Substitutions in a minibinder against a HEPN domain protein

The target was a MAE-28990/MAE-18760-like HEPN domain-containing protein from Gammaproteobacteria.

Target sequence: MQIILDDLTEKKEELDGYLDLIDYLDSTTLLLNDKNDLFQVNSSLVKTVKGTVYLILYNLIESTMREAILVIHEKITSKNIKFDNLRAELKHKVLLRAKNDKIDMKKMIDNMSGNIATTLHKVSLNSKKLFSGNIDSEEIKKVGKIYGFSCETNYPKTKHGTDLTTVMRHRNDLAHGNKTFSSVGAEKSAIALRQLSNEVVAYIFEISDNIEDCIDNSSYLE

Starting binder sequence: MRELMEELRREFEAFVRRRGGNPSRDEVLDVLGAFAERAFAALDDLMEAIDRSADDGDEDENERRRERNDREWFEIMMLLFEYARRF

Here is the predicted structure of the unmutated complex.
Amino acid sequence: MQIILDDLTEKKEELDGYLDLIDYLDSTTLLLNDKNDLFQVNSSLVKTVKGTVYLILYNLIESTMREAILVIHEKITSKNIKFDNLRAELKHKVLLRAKNDKIDMKKMIDNMSGNIATTLHKVSLNSKKLFSGNIDSEEIKKVGKIYGFSCETNYPKTKHGTDLTTVMRHRNDLAHGNKTFSSVGAEKSAIALRQLSNEVVAYIFEISDNIEDCIDNSSYLE
Amino acid sequence: MRELMEELRREFEAFVRRRGGNPSRDEVLDVLGAFAERAFAALDDLMEAIDRSADDGDEDENERRRERNDREWFEIMMLLFEYARRF
């Protein structure tokens, strides 16, 4: 987990630098390069740069949550945890994954009824489909019920992750070409965008801490 | 689902009796694997029926039907694991 938290800290620092650039551009009309060339900063450009924040935020959300869950999978594999010792909700996920992957039923029963963690449940947990769709706070809550981590966070700082829906929607609009970057970037002021970004990052930090607590307390077990 | 579970219990107990109460683990796994395949086939038939009614039905009710179907399948698989652990 420490590597994931270090990476998240680095992503936050990159995001803060990007938000600092937005604040600078929002108060600037002309830029001068090393050759004394002038560059005109217009409102459409600033809006386009602001719209890109939602892609940066979604990447931060998805990569951090995916990697944190994979640490739980690594713990199950490395400790040879038996299927019977998994919490009920996680047992259900493993079985549904094995069914959908059409794994041989005799082999599944042998491996999951044995005394050690099995190759079959390891395969079922290594699926790239850790989330059922796009990631927002409701999806994180569903995954938390499966793996046994808390989704409680400090409401004043995180707004219970409600901003993640906004980030997800704008990322989808940009990725599918439904809206231009400038139209998405026009929605919020630089100050409001920084506040939303801080709330998202605080939420992801606290969920990551809750996942670490789940790992340390073995809450993914029965 | 209770009818299928009771049928599987009766069939498994009859199988164990035919082997003198002491079948090999490999024989047990062969029988339980066949039971699992029958359970998947029966539940796949129910899912097709749910999907046909979903074309005209309430999305919330169909989601509840899917969740119940998944729990029934889960309970059957837990029964089969219990039997396998005995041998």
């Amino acid at each position: 987990m420490q590597i994931i938290l270090d990476d998240l800290t680095e992503k936050k620092e990159e995001l803060d630098g990007y938000l600092d650039l937005i604040d600078y551009l929002d108060s600037t009309t002309l830029l001068l390069n090393d050759k004394n060339d002038l560059f005109q900063v217009n409102s459409s450009l600033v809006k386009t740069v602001k719209g890109t924040v939602y892609l940066i935020l979604y990447n931060l959300i998805e990569s951090t949550m995916r990697e944190a869950i994979l640490v739980i999978h690594e713990k199950i594999t490395s400790k040879n945890i038996k299927f019977d010792n998994l919490r009920a909700e996680l047992k259900h996920k493993v079985l549904l994954r094995a069914k959908n992957d059409k794994i041989d039923m005799k082999k599944m029963i042998d491996n999951m009824s044995g005394n050690i963690a099995t190759t079959l449940h390891k395969v079922s947990l290594n699926s790239k489909k850790l989330f059922s769709g796009n990631i927002d706070s409701e999806e994180i809550k569903k995954v938390g019920k499966i793996y046994g981590f808390s989704c409680e966070t400090n409401y004043p700082k995180t707004k219970h992750g409600t901003d993640l829906t906004t980030v997800m929607r704008h990322r989808n609009d940009l990725a599918h070409g439904n809206k231009t970057f400038s139209s998405v970037g026009a929605e919020k002021s630089a100050i409001a965008l920084r506040q939303l970004s801080n709330e998202v990052v605080a939420y992801i930090f606290e969920i990551s801490d809750n996942i670490e607590d789940c790992i340390d307390n073995s809450s993914y077990l029965e | 689902m209770r009818e299928l579970m009771e049928e599987l219990r009766r069939e498994f107990e009859a199988f164990v009796r035919r082997r003198g109460g002491n079948p090999s683990r490999d024989e047990v796994l062969d029988v339980l694997g066949a039971f699992a395949e029958r359970a998947f086939a029966a539940l796949d038939d129910l899912m097709e029926a749910i999907d046909r009614s979903a074309d005209d039905g309430d999305e919330d009710e169909n989601e509840r039907r899917r969740e119940r179907n998944d729990r029934e399948w889960f309970e059957i698989m837990m029964l089969l694991f219990e039997y396998a652990r005995r041998f």

Nothing was tested at the bench, so all structures and effects on binding are a model's predictions.

The first candidate carried R25I, in the binder's second helix. Arg25 had formed a salt bridge with target Asp110 and hydrogen bonds to that residue's backbone and to target Ser113. The model rated the candidate far less likely to bind than the starting design, which remained the parent. No reliable bound structure emerged, but isoleucine can make none of those polar contacts, and their loss probably contributed.

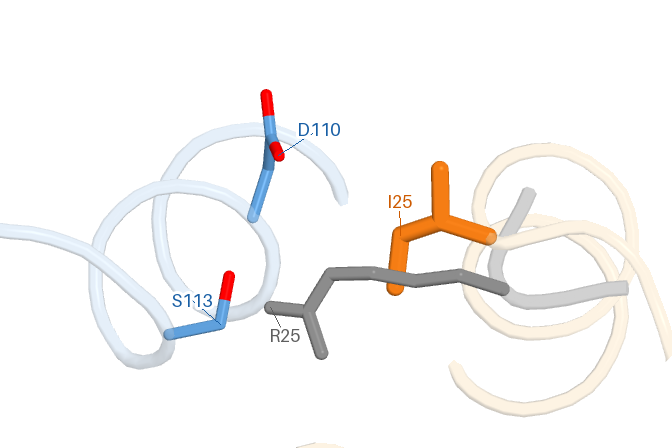
R25I beside target Asp110 and Ser113, with the old side chain in gray, the new one in orange and target residues in blue. Dashes in these pictures mark polar contacts in a single prediction; the text counts only contacts that most of the models share.

L29Q, one turn along the helix, replaced a leucine that lay against target Lys106, Ile109 and Asp110. Predicted binding became far less likely. The model could not settle on a placement for this binder, so the cause was uncertain. This parent may have depended on the nonpolar contact, though that would not make leucine necessary in every background.

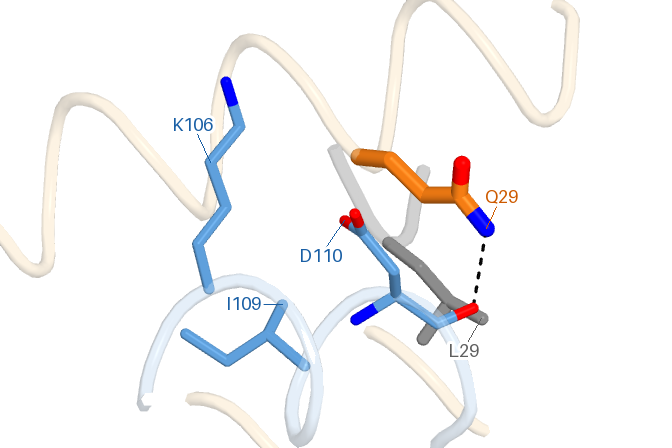
L29Q with target Lys106, Ile109 and Asp110.

In D26Q, a neutral amide replaced the second-helix aspartate that paired with target Lys106. The predicted chance of binding hardly moved, and the parent was kept. Gln26 only grazed the lysine, and binder Asp30 no longer packed against it, which suggested that the salt bridge from position 26 counted for little.

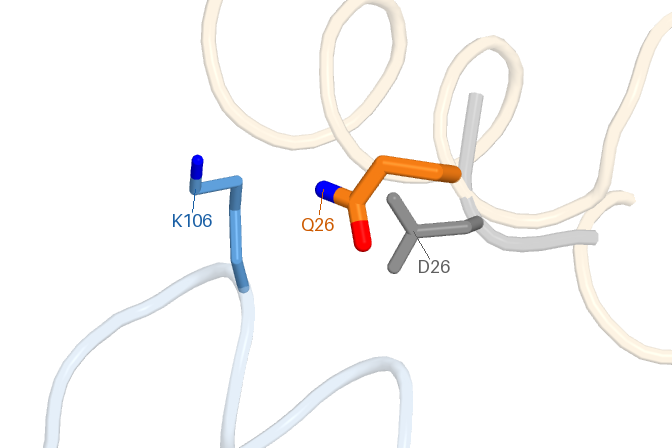
D26Q next to target Lys106.

R25A cut the arginine that engaged target Asp110 and Ser113 back to a methyl group. By the model, this candidate was less likely to bind, and it was set aside. It gave no dependable complex to inspect. With both a small and a bulky nonpolar residue faring worse, arginine's charge and hydrogen bonding seemed to be what the site needed.

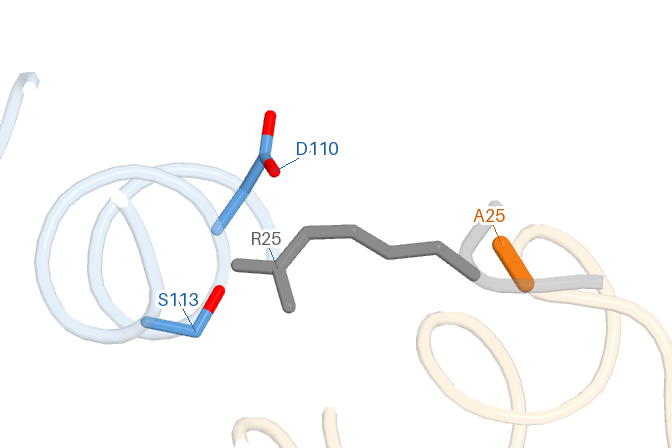
R25A with target Asp110 and Ser113.

D44L put a leucine farther along the second helix, where the aspartate had made no consistent contact with the target. Binding was predicted to be about as likely as before, and Asp44 stayed. The leucine found no lasting partner either, so its added nonpolar surface apparently went unused.

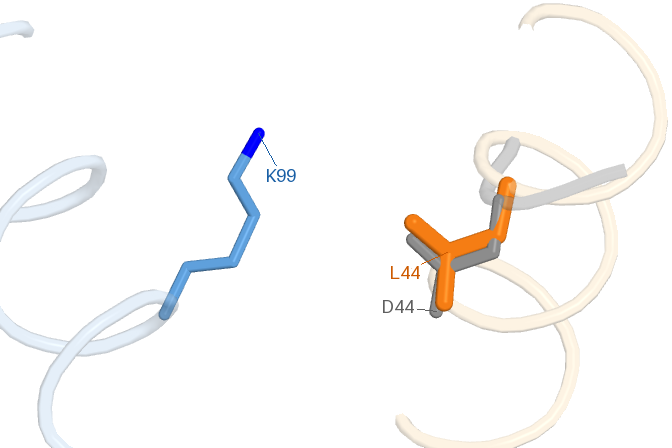
D44L shown with target Lys99.

R85K exchanged one positive residue for another near the end of the third helix. Binder Arg85 had formed a salt bridge with target Asp84 and rested against target Ser113. The model judged this candidate more likely to bind, and it became the parent. Lys85 kept both interactions, while binder Met77 gained a contact with target Met105. The shorter side chain may have let the helix settle differently without giving up the charge pair.

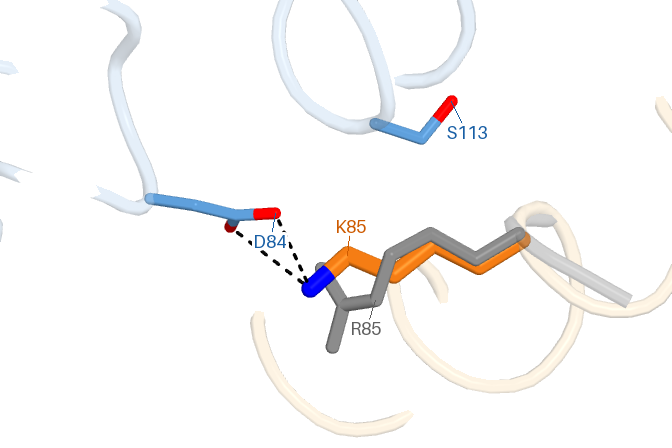
R85K beside target Asp84 and Ser113.

G33M added a long side chain in the middle of the second helix, where glycine had only brushed target Met105, Lys106 and Ile109. The candidate came out less likely to bind in the model and was dropped. Met33 did pack against all three. However, binder Asp26 lost its salt bridge to Lys106, and binder Leu32 and Ala36 lost touch with Ile109 and Met105, respectively. The methionine probably acted as a wedge where glycine had allowed a close approach.

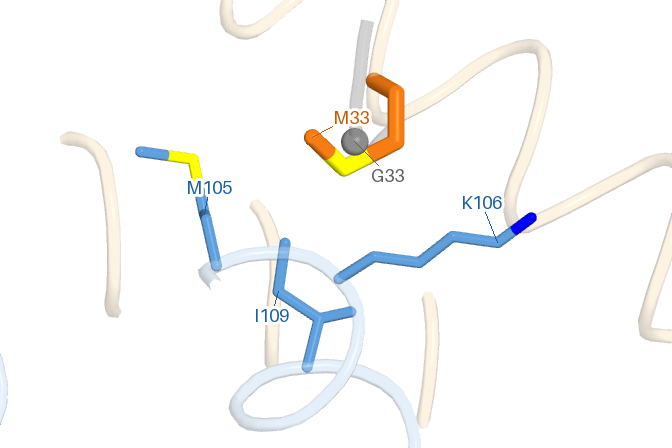
G33M among target Met105, Lys106 and Ile109.

E37V replaced a second-helix glutamate that leaned on target Met105. The predicted likelihood of binding fell, so Glu37 was retained. Valine made no persistent contact with the target. It was probably too short to reach the methionine, and its branching near the backbone also suits a helix less well.

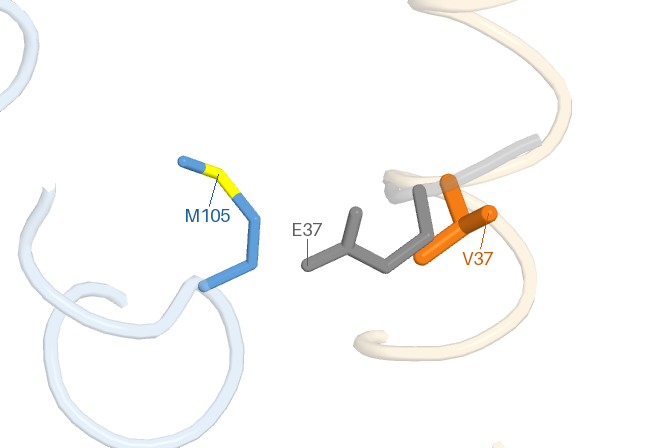
E37V near target Met105.

D26E lengthened the acidic side chain paired with target Lys106 by one carbon. The model saw essentially no difference in the chance of binding, and the parent stood. Glu26 formed the same salt bridge, so the extra reach seemed to offer nothing new.

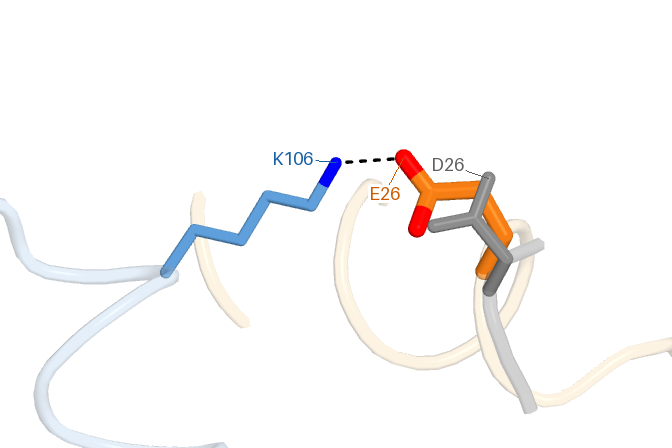
D26E with target Lys106.

In the third helix, D70S replaced an aspartate that, in this parent, touched target Leu96 and formed a salt bridge with target Lys99. Binding became more likely by the model, and the substitution joined R85K in the new parent. Ser70 made hydrogen bonds with target His92, including one involving backbone. On the binder's second helix, Asp44 took up the salt bridge to Lys99, Leu43 packed against that lysine, and Phe40 reached target Met108. Binder Met77 lost its contact with target Met105. The small hydroxyl side chain plausibly fitted better beside the histidine while freeing Lys99 for other partners.

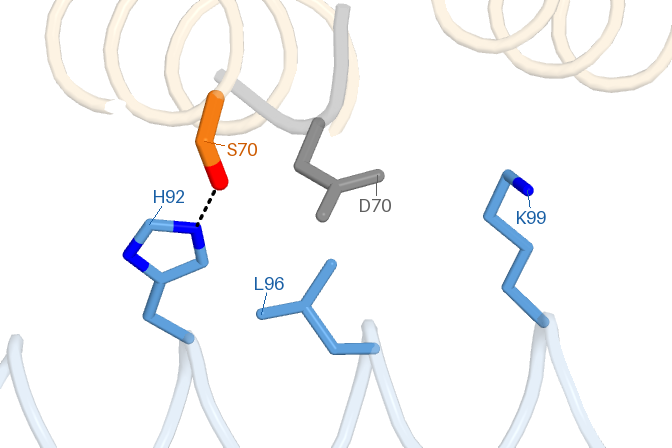
D70S with target His92, Leu96 and Lys99.

D26K reversed the charge on the binder's side of the salt bridge to target Lys106. The candidate was about as likely to bind as the parent, according to the model, and was not adopted. Lys26 had no stable target contact, and binder Asp30 again lost its packing against Lys106. Since acidic, neutral and basic residues all performed alike, position 26 probably left room for a side chain to turn toward solvent.

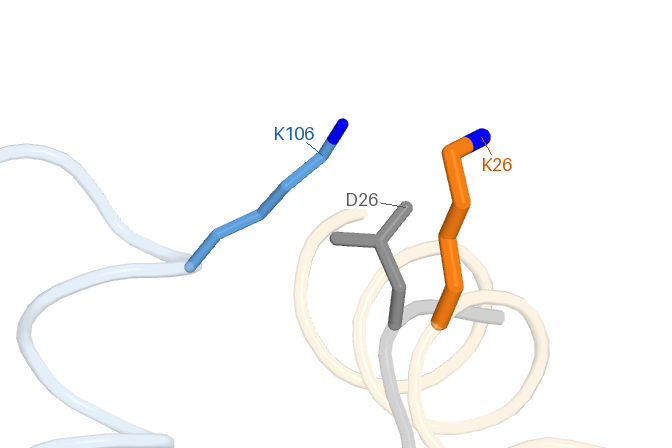
D26K beside target Lys106.

L29E put a carboxylate in place of the leucine lying against target Lys106, Ile109 and Asp110. The modelled likelihood of binding stayed roughly level, and Leu29 was kept. Glu29 still touched Lys106 and Asp110 but lost Ile109 and brought its negative charge close to Asp110. Binder Arg25, Glu37 and Phe40 also lost their respective contacts with target Ser113, Met105 and Met108. These contacts did not explain why glutamate was tolerated when glutamine had cost so much. The parent now carried R85K and D70S, and may have been more forgiving.

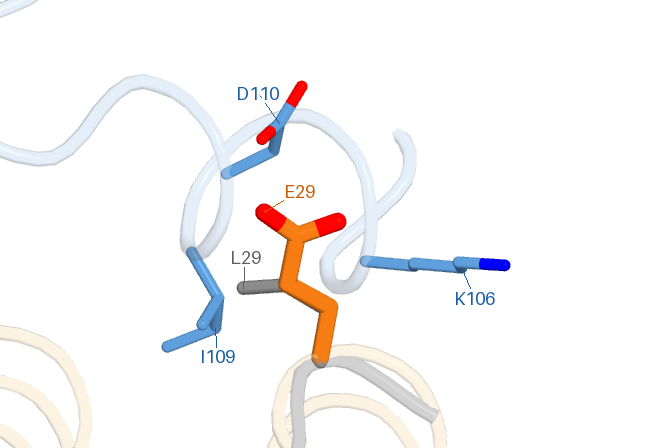
L29E with target Lys106, Ile109 and Asp110.

D30S removed a second-helix aspartate that both packed against target Lys106 and paired with its charge. Predicted binding was neither clearly more nor less likely, leaving the parent in place. Ser30 made a hydrogen bond to the lysine, which may have been an adequate substitute.

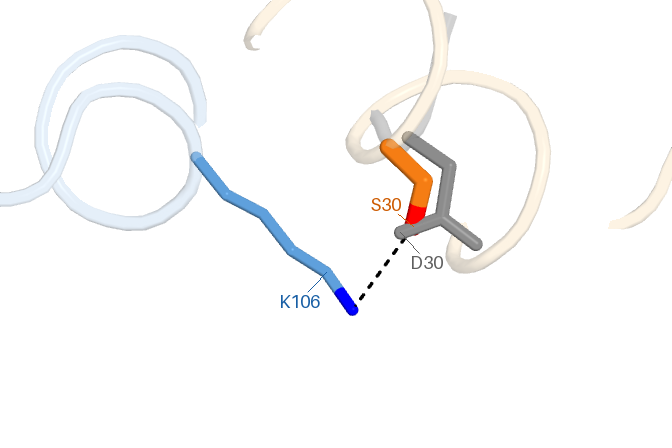
D30S next to target Lys106.

L32I moved the branch point of a second-helix side chain that contacted target Ile109. The model rated the two designs about equally likely to bind, and the leucine stayed. Ile32 preserved the contact, perhaps all that this position required. Nearby, binder Arg25 lost its hydrogen bond to target Ser113, Asp26 its salt bridge to target Lys106, and Leu29 its packing against target Ile109, without evident cost.

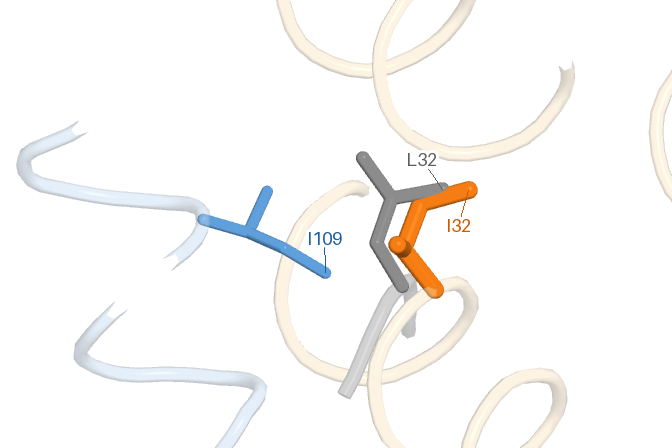
L32I beside target Ile109.

F40N put a small polar amide in place of a second-helix aromatic ring that touched target Lys99, Met105 and Met108. By the model, the candidate was more likely to bind, and it became the parent, with R85K and D70S retained. Asn40 touched only Lys99, and nothing was gained elsewhere, so the contacts did not account for the improvement. Possibly an amide suited the surroundings of the charged lysine better than a bulky ring.

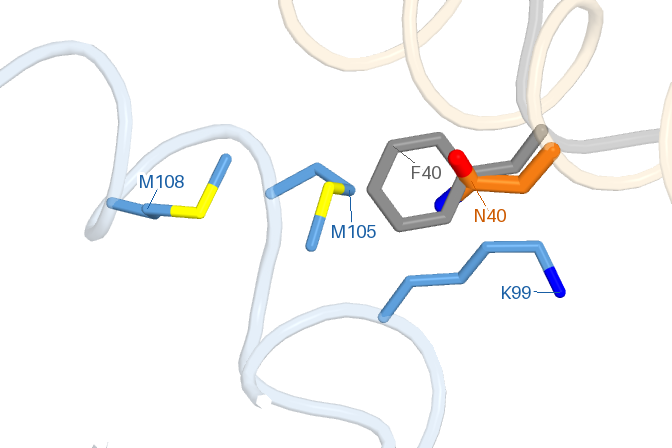
F40N with target Lys99, Met105 and Met108.

D30N neutralized the aspartate that packed and paired with target Lys106, while keeping nearly the same shape. The computed chance of binding was much the same, and Asp30 remained. Like serine, asparagine made a hydrogen bond to the lysine, suggesting that a polar partner was enough here.

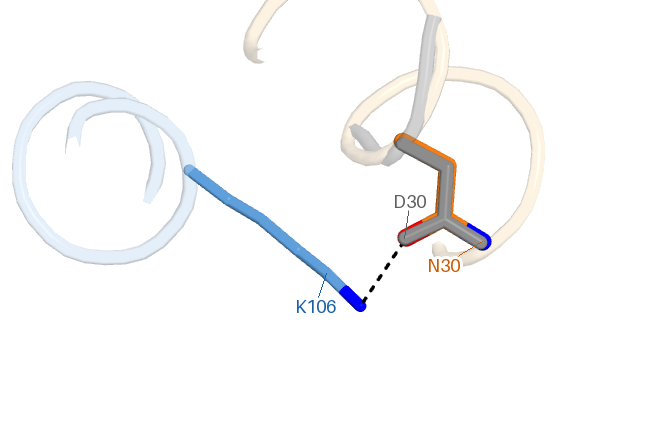
D30N near target Lys106.

F74A removed the third-helix ring that lay across target Lys91, His92 and Leu95. The model found binding less likely, and the substitution was not kept. Ala74 reached only His92. Binder Ser70 lost a hydrogen bond to that histidine, binder Trp73 lost contact with it, and binder Asp30 stopped packing against target Lys106. The ring probably both covered nonpolar surface and helped hold its neighbours in position.

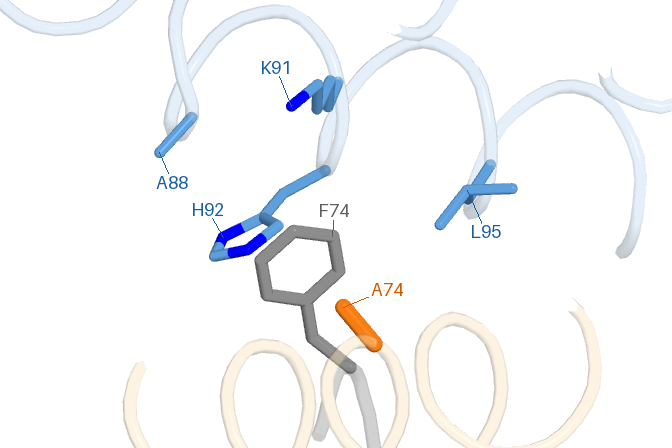
F74A with target Ala88, Lys91, His92 and Leu95.

The best design overall combined F40N, D70S and R85K. The model rated it far more likely to bind than the starting design and was confident in its interface.

Final binder sequence: MRELMEELRREFEAFVRRRGGNPSRDEVLDVLGAFAERANAALDDLMEAIDRSADDGDEDENERRRERNSREWFEIMMLLFEYAKRF

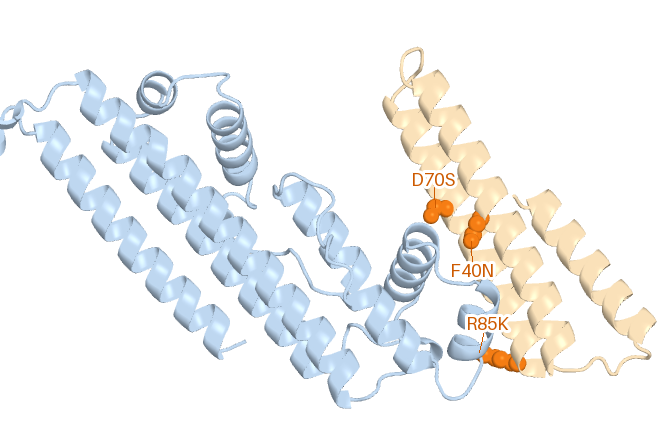
The final complex, with the target in pale blue, the binder in pale orange and the side chains changed by F40N, D70S and R85K as orange spheres.

On the binder's second helix, the predictions favored arginine at 25 for target Asp110 and Ser113, glycine at 33 where the chains came close, glutamate at 37 reaching target Met105, and asparagine at 40 beside target Lys99. On the third helix, they favored serine at 70 for hydrogen bonding to target His92, an aromatic ring at 74 over target Lys91, His92 and Leu95, and lysine at 85 opposite target Asp84. Binder Trp73 and Phe81 covered further nonpolar surface around target Leu95, though neither was varied.

Binder positions 26 and 30 accepted several polar residues, and 32 took either leucine or isoleucine. Leucine remained the safer choice at 29, where polar replacements gave mixed results. The predictions argued against nonpolar residues at 25, bulk at 33, a short branched side chain at 37 and removal of the ring at 74.